# Tuning a nanobody against a Bacillus DJ-1/PfpI protein

Our target is a DJ-1/PfpI domain-containing protein from Bacillus, possibly just one domain of it: MKKILLFVYPTFAEFEITVATALLKKKYEIITAGLTKEMIISETGLQVQPHIELSEVRVEEYEGIIIPGGDEIHMKEAKPLFQLFVNFLSKEN

Our binder starts as this nanobody: QVQLVESGGGLVQAGGSLRLSCAASGFTFRGSIMAWYRQAPGKEREWVAAILVVLDLKKYADSVKGRFTISRDNAKNTVYLQMNSLKPEDTAVYYCYVVTSGHYWGQGTQVTVSA

Folding the sequences together gives this model.
């Protein structure tokens, strides 16, 4: 089944992505990833356990990537994922 | 559904500037990674710049650092590539690209830099 990566981090704005993930789940498996596998508290207080941590992400396995907004301090956790994806983009032709 | 429409290409003399635009629709713009690629005649397509839209976080290929700037306008769902100090080796077809619920390409816009 095709997979979509949803990156999660403390304070992520779950409301920005809720409708999109509900529609995508009809065709895709939604895999949540965090910097680590530690429990994450969303913007509104939802407790989210990531499926995988960043070290387990292989960019080529995913048809798409969604990165929600959140607090700037915690959004920095998406930097390593962005770099991983940029490395993939720079080699993909 | 997903649509990327590039514009702003053209002919310019070396040292000049151009701004490319990529108008996007059919996906959640803020939750995406968008990029510019280019392909010169007889060469492989190469990555130029990328933006993590939600953070306005930007990365560039070494060949364009300091000359090109990627940016976005969330209200217009549009990504830009400001190209300054253009060189003949920048001549290529420039493609807008997005990773969201899939991998999508625009049709490309020609940039030609004359000596």
């Amino acid at each position: 089944m095709k997979k979509i990566l949803l990156f999660v981090y403390p304070t992520f704005a779950e409301f920005e992505i809720t409708v999109a993930t509900a529609l995508l789940k009809k065709k895709y498996e939604i895999i949540t990833a965090g910097l680590t596998k530690e429990m994450i508290i969303s913007e509104t207080g939802l407790q989210v356990q990531p499926h995988i941590e960043l070290s387990e992400v292989r960019v080529e396995e995913y048809e798409g990537i969604i990165i929600p907004g959140g607090d700037e301090i915690h959004m920095k956790e998406a930097k390593p994922l962005f770099q991983l994806f940029v490395n993939f983009l720079s080699k993909e032709n | 559904q997903v649509q990327l429409v590039e514009s702003g290409g053209g002919l310019v003399q070396a040292g000049g500037s151009l701004r490319l635009s990529c108008a996007a629709s059919g996906f959640t713009f803020r939750g995406s990674i968008m990029a510019w690629y280019r392909q010169a005649p007889g060469k492989e397509r190469e990555w130029v710049a990328a933006i993590l839209v939600v953070l306005d976080l930007k990365k560039y290929a070494d060949s364009v650092k300091g000359r090109f700037t990627i940016s976005r306008d969330n209200a217009k769902n549009t990504v830009y590539l400001q190209m300054n100090s253009l060189k003949p080796e920048d001549t290529a077809v420039y493609y807008c690209y997005v990773v969201t619920s899939g991998h999508y390409w625009g049709q490309g816009t020609q940039v030609t830099v004359s000596a």

The site is largely hydrophobic. The nanobody covers a target helix bearing Phe82, Phe85, Val86 and Leu89, while its CDR loops reach the stretch from Glu63 to Ile67. We number each chain sequentially, without an antibody scheme. All structures and binding effects here are computed, and would need experiments to confirm them. Each step is compared with the parent, the best design so far.

## A50R/K59A/G102S

We begin with A50R/K59A/G102S, which ranks far lower. In the parent, CDR2 residues Ala50 and Lys59 rest against target Phe82, and the lysine hydrogen-bonds to target Gln83. Gly102, in CDR3, is peripheral. The variant cannot be placed reliably. Arginine may be too large and charged for this surface, but we cannot separate the three mutations.

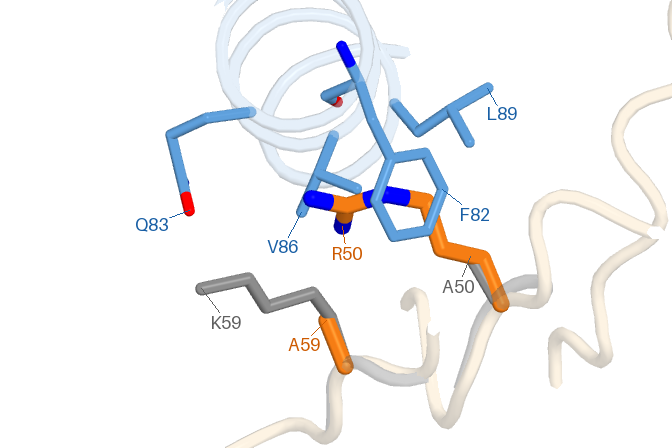
A50R and K59A are overlaid on the parent's pose near target Phe82 and Gln83, with old side chains gray, new ones orange and target residues blue. Each close-up shows one of several predicted models, with close polar atoms joined by dashes; a bond that most other predictions lack is treated as absent in the text.

## I33L

I33L, in CDR1, also ranks far lower. Binder Ile33 sits against target Ile67, Phe82 and Phe85, and with leucine no dependable pose emerges. Both are hydrophobic, so shape probably matters in this setting.

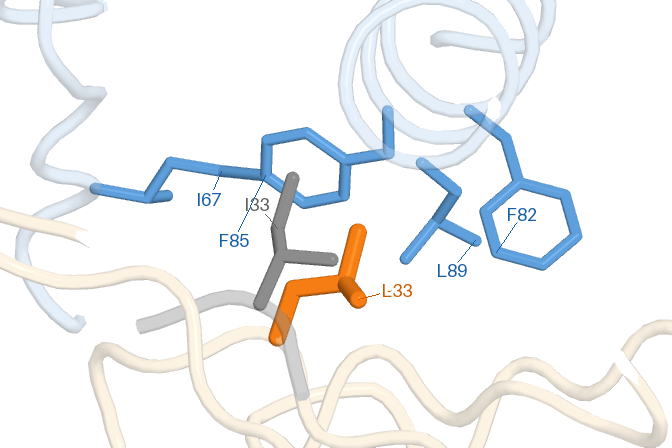
I33L is shown with target Ile67, Phe82 and Phe85.

## G31S/V99K/S101R

With G31S/V99K/S101R, the modelled interaction gets much weaker. Gly31 in CDR1 only brushes the target. In CDR3, Val99 meets target Gly64 and Ile65, and Ser101 meets target Leu24. The new pose is uncertain, though two positive charges near hydrophobic residues are plausible culprits.

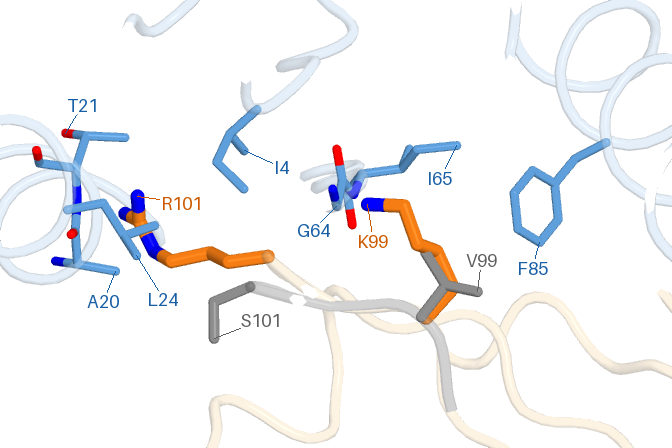
V99K and S101R are overlaid on the parent's pose near target Leu24 and Ile65.

## L52F

L52F leaves the ranking about level. This CDR2 position keeps its contacts with target Ile67 and Phe82, and the larger ring reaches Ala78. Meanwhile, binder Arg30 loses its salt bridge to target Glu16. Perhaps the effects cancel, and we keep the starting design.

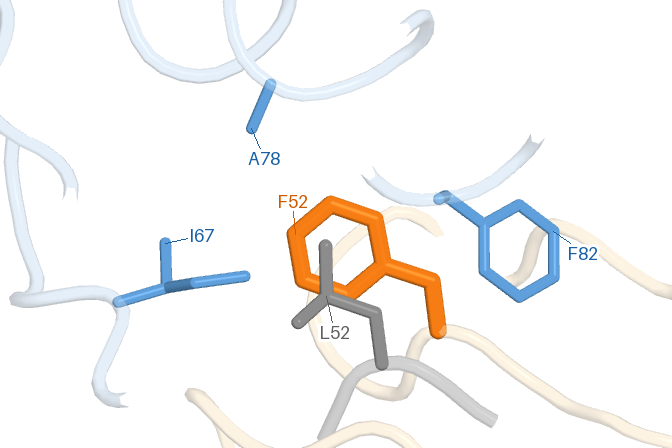
L52F appears beside target Ile67, Ala78 and Phe82.

## H103K

H103K is predicted to boost binding. His103, in CDR3, lies against target Glu63 and hydrogen-bonds to its backbone. Lysine keeps the contact but drops the bond, so the contacts alone don't explain the gain. Its positive charge may suit the acidic neighbor. We carry H103K forward.

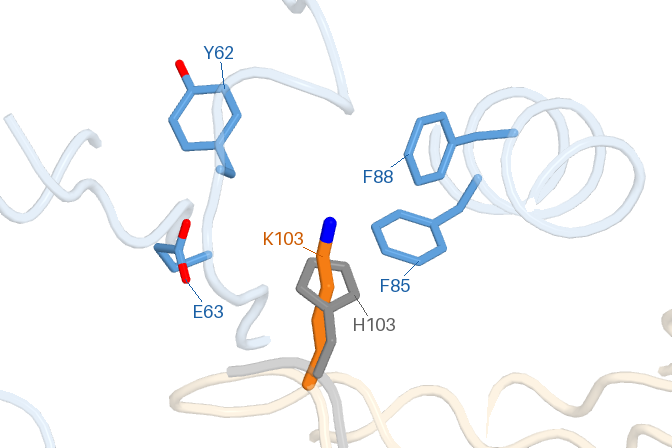
H103K is shown near target Tyr62 and Glu63.

## R30M

R30M makes little difference to the ranking. In this parent, CDR1's Arg30 merely grazes target Gly69, and methionine finds no lasting contact. The position seems to contribute little, and the arginine stays.

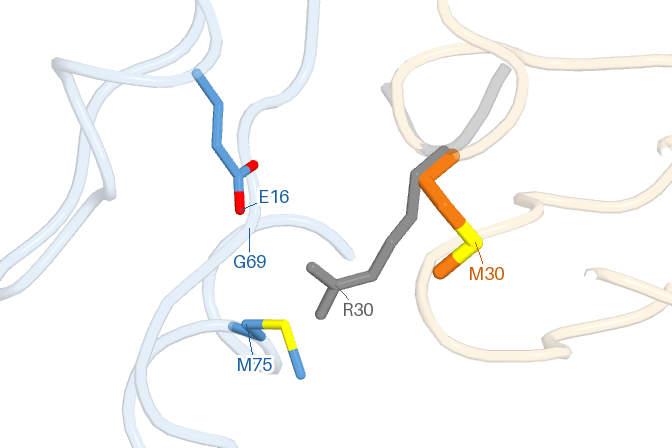
R30M appears with target Glu16 and Gly69.

## G31S

Now take G31S alone: the modelled interaction gets stronger. Where glycine skims target residues 65 to 67, serine settles against Ile67 and forms a hydrogen bond between the two backbones. Being less flexible than glycine, it may steady CDR1 for that pairing. Binder Ile33 also gains target Ile65 and Phe88, although binder Trp47 loses some helix contacts. G31S joins the parent. Notice that the earlier triple concealed a useful mutation.

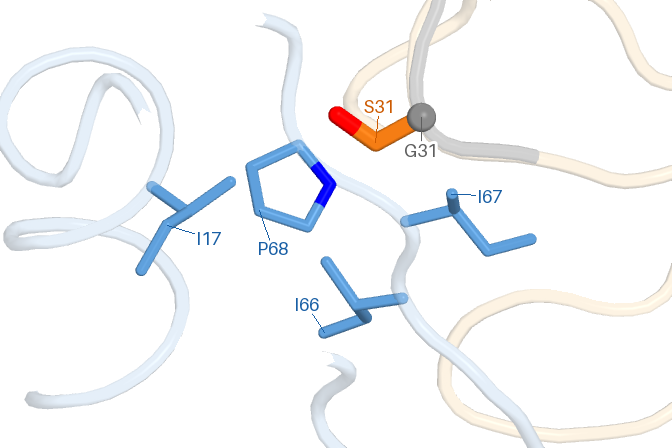
G31S is shown beside target Ile66, Ile67 and Pro68.

## I51E

I51E is predicted to diminish binding sharply. Neither residue at this CDR2 position makes much target contact, yet binder Ser31 loses its backbone bond to target Ile67, and binder Leu52 leaves that residue too. The damage looks indirect: isoleucine may support the nanobody's loops in a way that charged glutamate cannot.

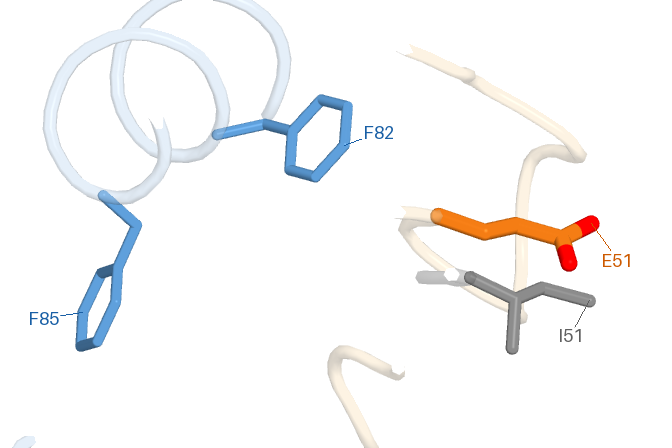
I51E appears with target Phe82 and Phe85.

## S31V/V54Q/S101P

S31V/V54Q/S101P ranks lower. Binder Val31 lacks serine's bond to target Ile67. In CDR2, Gln54 retains target Met75 but loses Ile67, while binder Pro101 still meets target Leu24. The lost bond is a reasonable suspect, but with three mutations and a shifted pose we cannot assign blame.

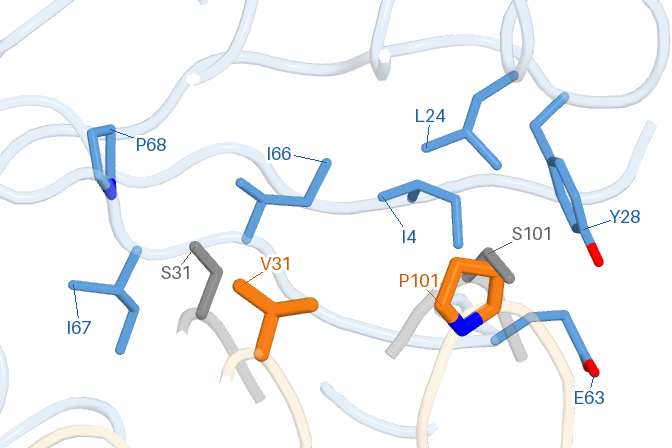
S101P and S31V are shown with target Leu24, Ile66 and Ile67.

## V54G

The modelled interaction gets far weaker with V54G. Binder Val54 spans target Ile67 and Met75, whereas glycine only brushes Gly69 and Gly70. Removing the side chain probably costs packing and may loosen CDR2.

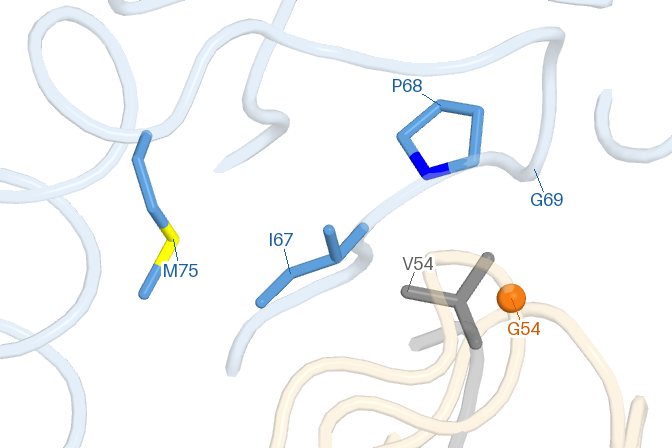
V54G appears near target Ile67, Gly69 and Met75.

## L52I

Next comes L52I, which ranks far lower. Both side chains touch target Ile67, Leu81 and Phe85, so their partners don't explain it. Elsewhere, binder Ile33 loses target Phe88, and binder Val54 loses target Met75. Branching closer to the backbone may displace these neighbors.

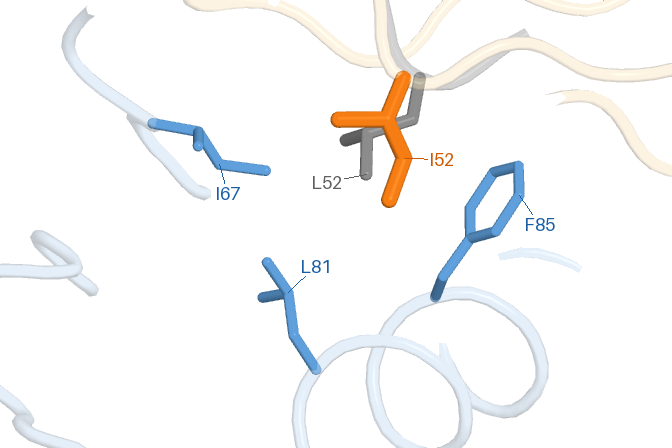
L52I is shown with target Ile67, Leu81 and Phe85.

## S31F

S31F is predicted to diminish binding. The ring finds target Glu16 and Pro68, but serine's backbone bond to Ile67 disappears, as does the bond from binder Tyr37 to target Leu89. Added bulk seems a poor exchange for that close approach.

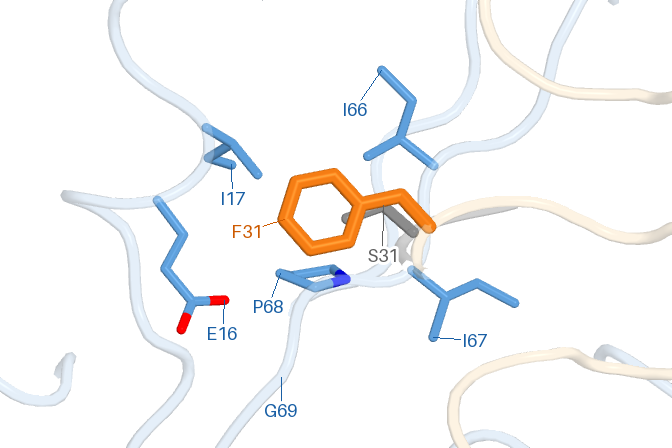
S31F appears beside target Glu16, Ile67 and Pro68.

## A50S

With A50S, the design ranks far lower. In this parent, binder Ala50 nestles against target Phe85 and Leu89; the serine variant has no trustworthy pose. Burying a hydroxyl there may be costly, and a preference for a small nonpolar residue would also fit the earlier arginine variant.

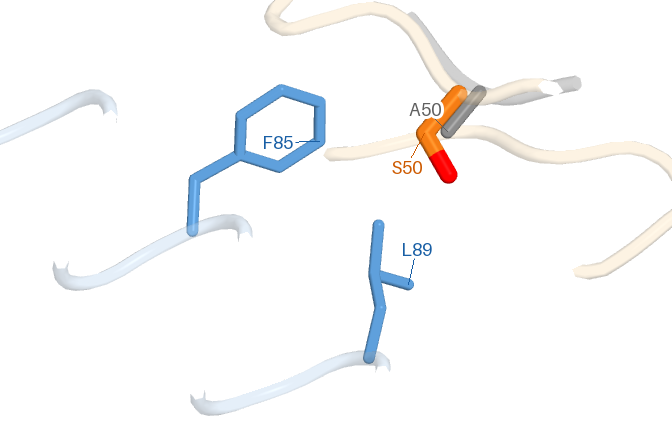
A50S is shown near target Phe85 and Leu89.

## S101V

S101V makes the modelled interaction weaker. Valine touches target Leu24 just as serine does, but the pose moves, separating binder Ile33 from target Phe88 and binder Ala50 from target Phe85. Other helix contacts form, apparently without compensating. We keep Ser101.

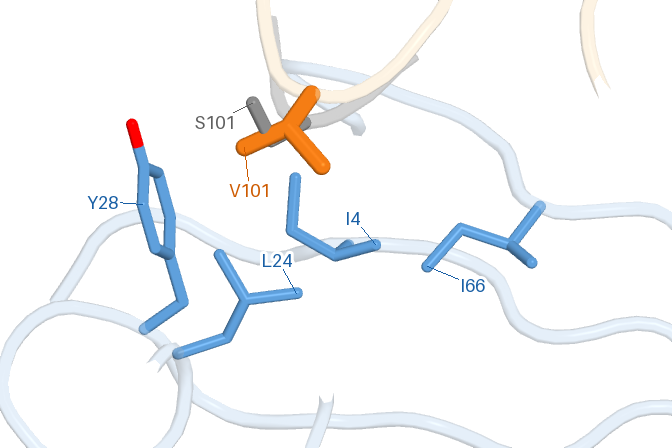
S101V appears with target Ile4, Leu24 and Tyr28.

## L52F/V54Q/V99L

L52F/V54Q/V99L ranks higher and becomes the parent. Binder Phe52 keeps target Leu81 and trades Ile67 and Phe85 for Ile73, Ala78 and Phe82. Binder Gln54 leaves target Ile67 and Met75 to lie against Ile73 and hydrogen-bond to the Gly70 backbone. Binder Leu99 adds target Ile65 and Phe85 to valine's partners, Gly64 and Phe88. The pose shifts, and binder Ser31 now bonds to the target's Ile67 backbone through its side chain.

The larger side chains may fill the site better together, but none earns sole credit. L52F alone is neutral on the starting design, V54Q also occurs in a lower-ranking triple, and V99L is never isolated.

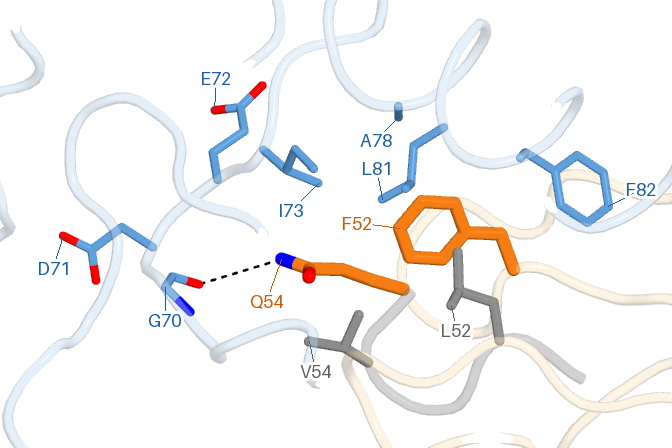
L52F and V54Q are shown with target Gly70, Ile73, Ala78 and Phe82.

## I33L

On this parent, I33L ranks about the same, so isoleucine stays. Leucine keeps target Ile67 and Phe85 but loses Phe82. In the framework, Trp47 gains a hydrogen bond to target Ser90, while Glu44 loses one to target Asn93. Recall the steep drop from this mutation on the starting design: its effect depends on the surrounding sequence.

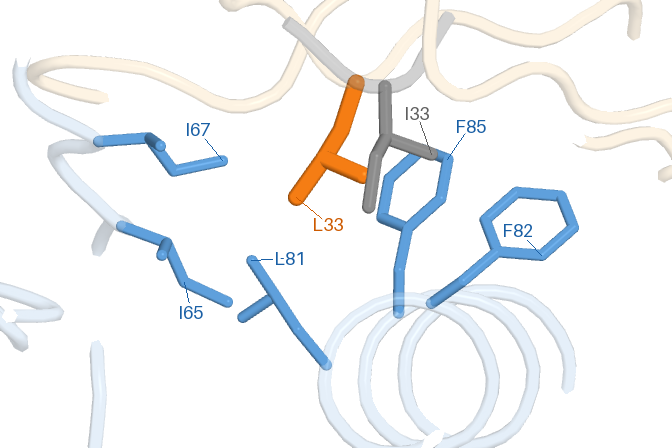
I33L appears with target Ile65, Ile67, Phe82 and Phe85.

## What this target wants

The best design carries G31S/L52F/V54Q/V99L/H103K and ranks far higher than the start, with a confidently predicted interface. Here is its sequence: QVQLVESGGGLVQAGGSLRLSCAASGFTFRSSIMAWYRQAPGKEREWVAAIFVQLDLKKYADSVKGRFTISRDNAKNTVYLQMNSLKPEDTAVYYCYVLTSGKYWGQGTQVTVSA

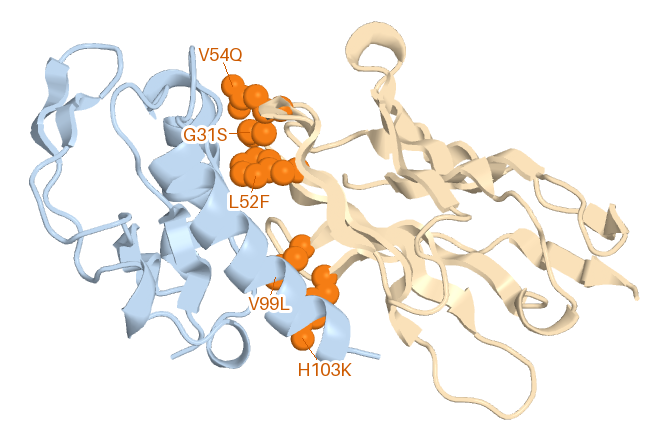
The final complex shows the target in pale blue and the binder in pale orange, with mutated side chains as orange spheres.

The predictions favor a hydrophobic center. Binder Ile33, Phe52 and Leu99 cover target Ile65, Ile67, Phe82 and Phe85, while binder Trp47, Leu55 and Leu57 extend the patch. Within it, binder position 50 appears to need a small nonpolar side chain.

Around that center, they favor polar partners for the target's backbone: binder Ser31 for Ile67, Gln54 for Gly70, Thr100 for Ile65 and Tyr37 for Leu89. Lysine suits binder position 103, where it ends up in a salt bridge with target Glu92.

Finally, the predictions argue against bulk at binder position 31, polarity at 50, glutamate at 51, isoleucine at 52, glycine at 54 and replacing Ser101. Charge at 99 also looks risky, though we see it only in combination.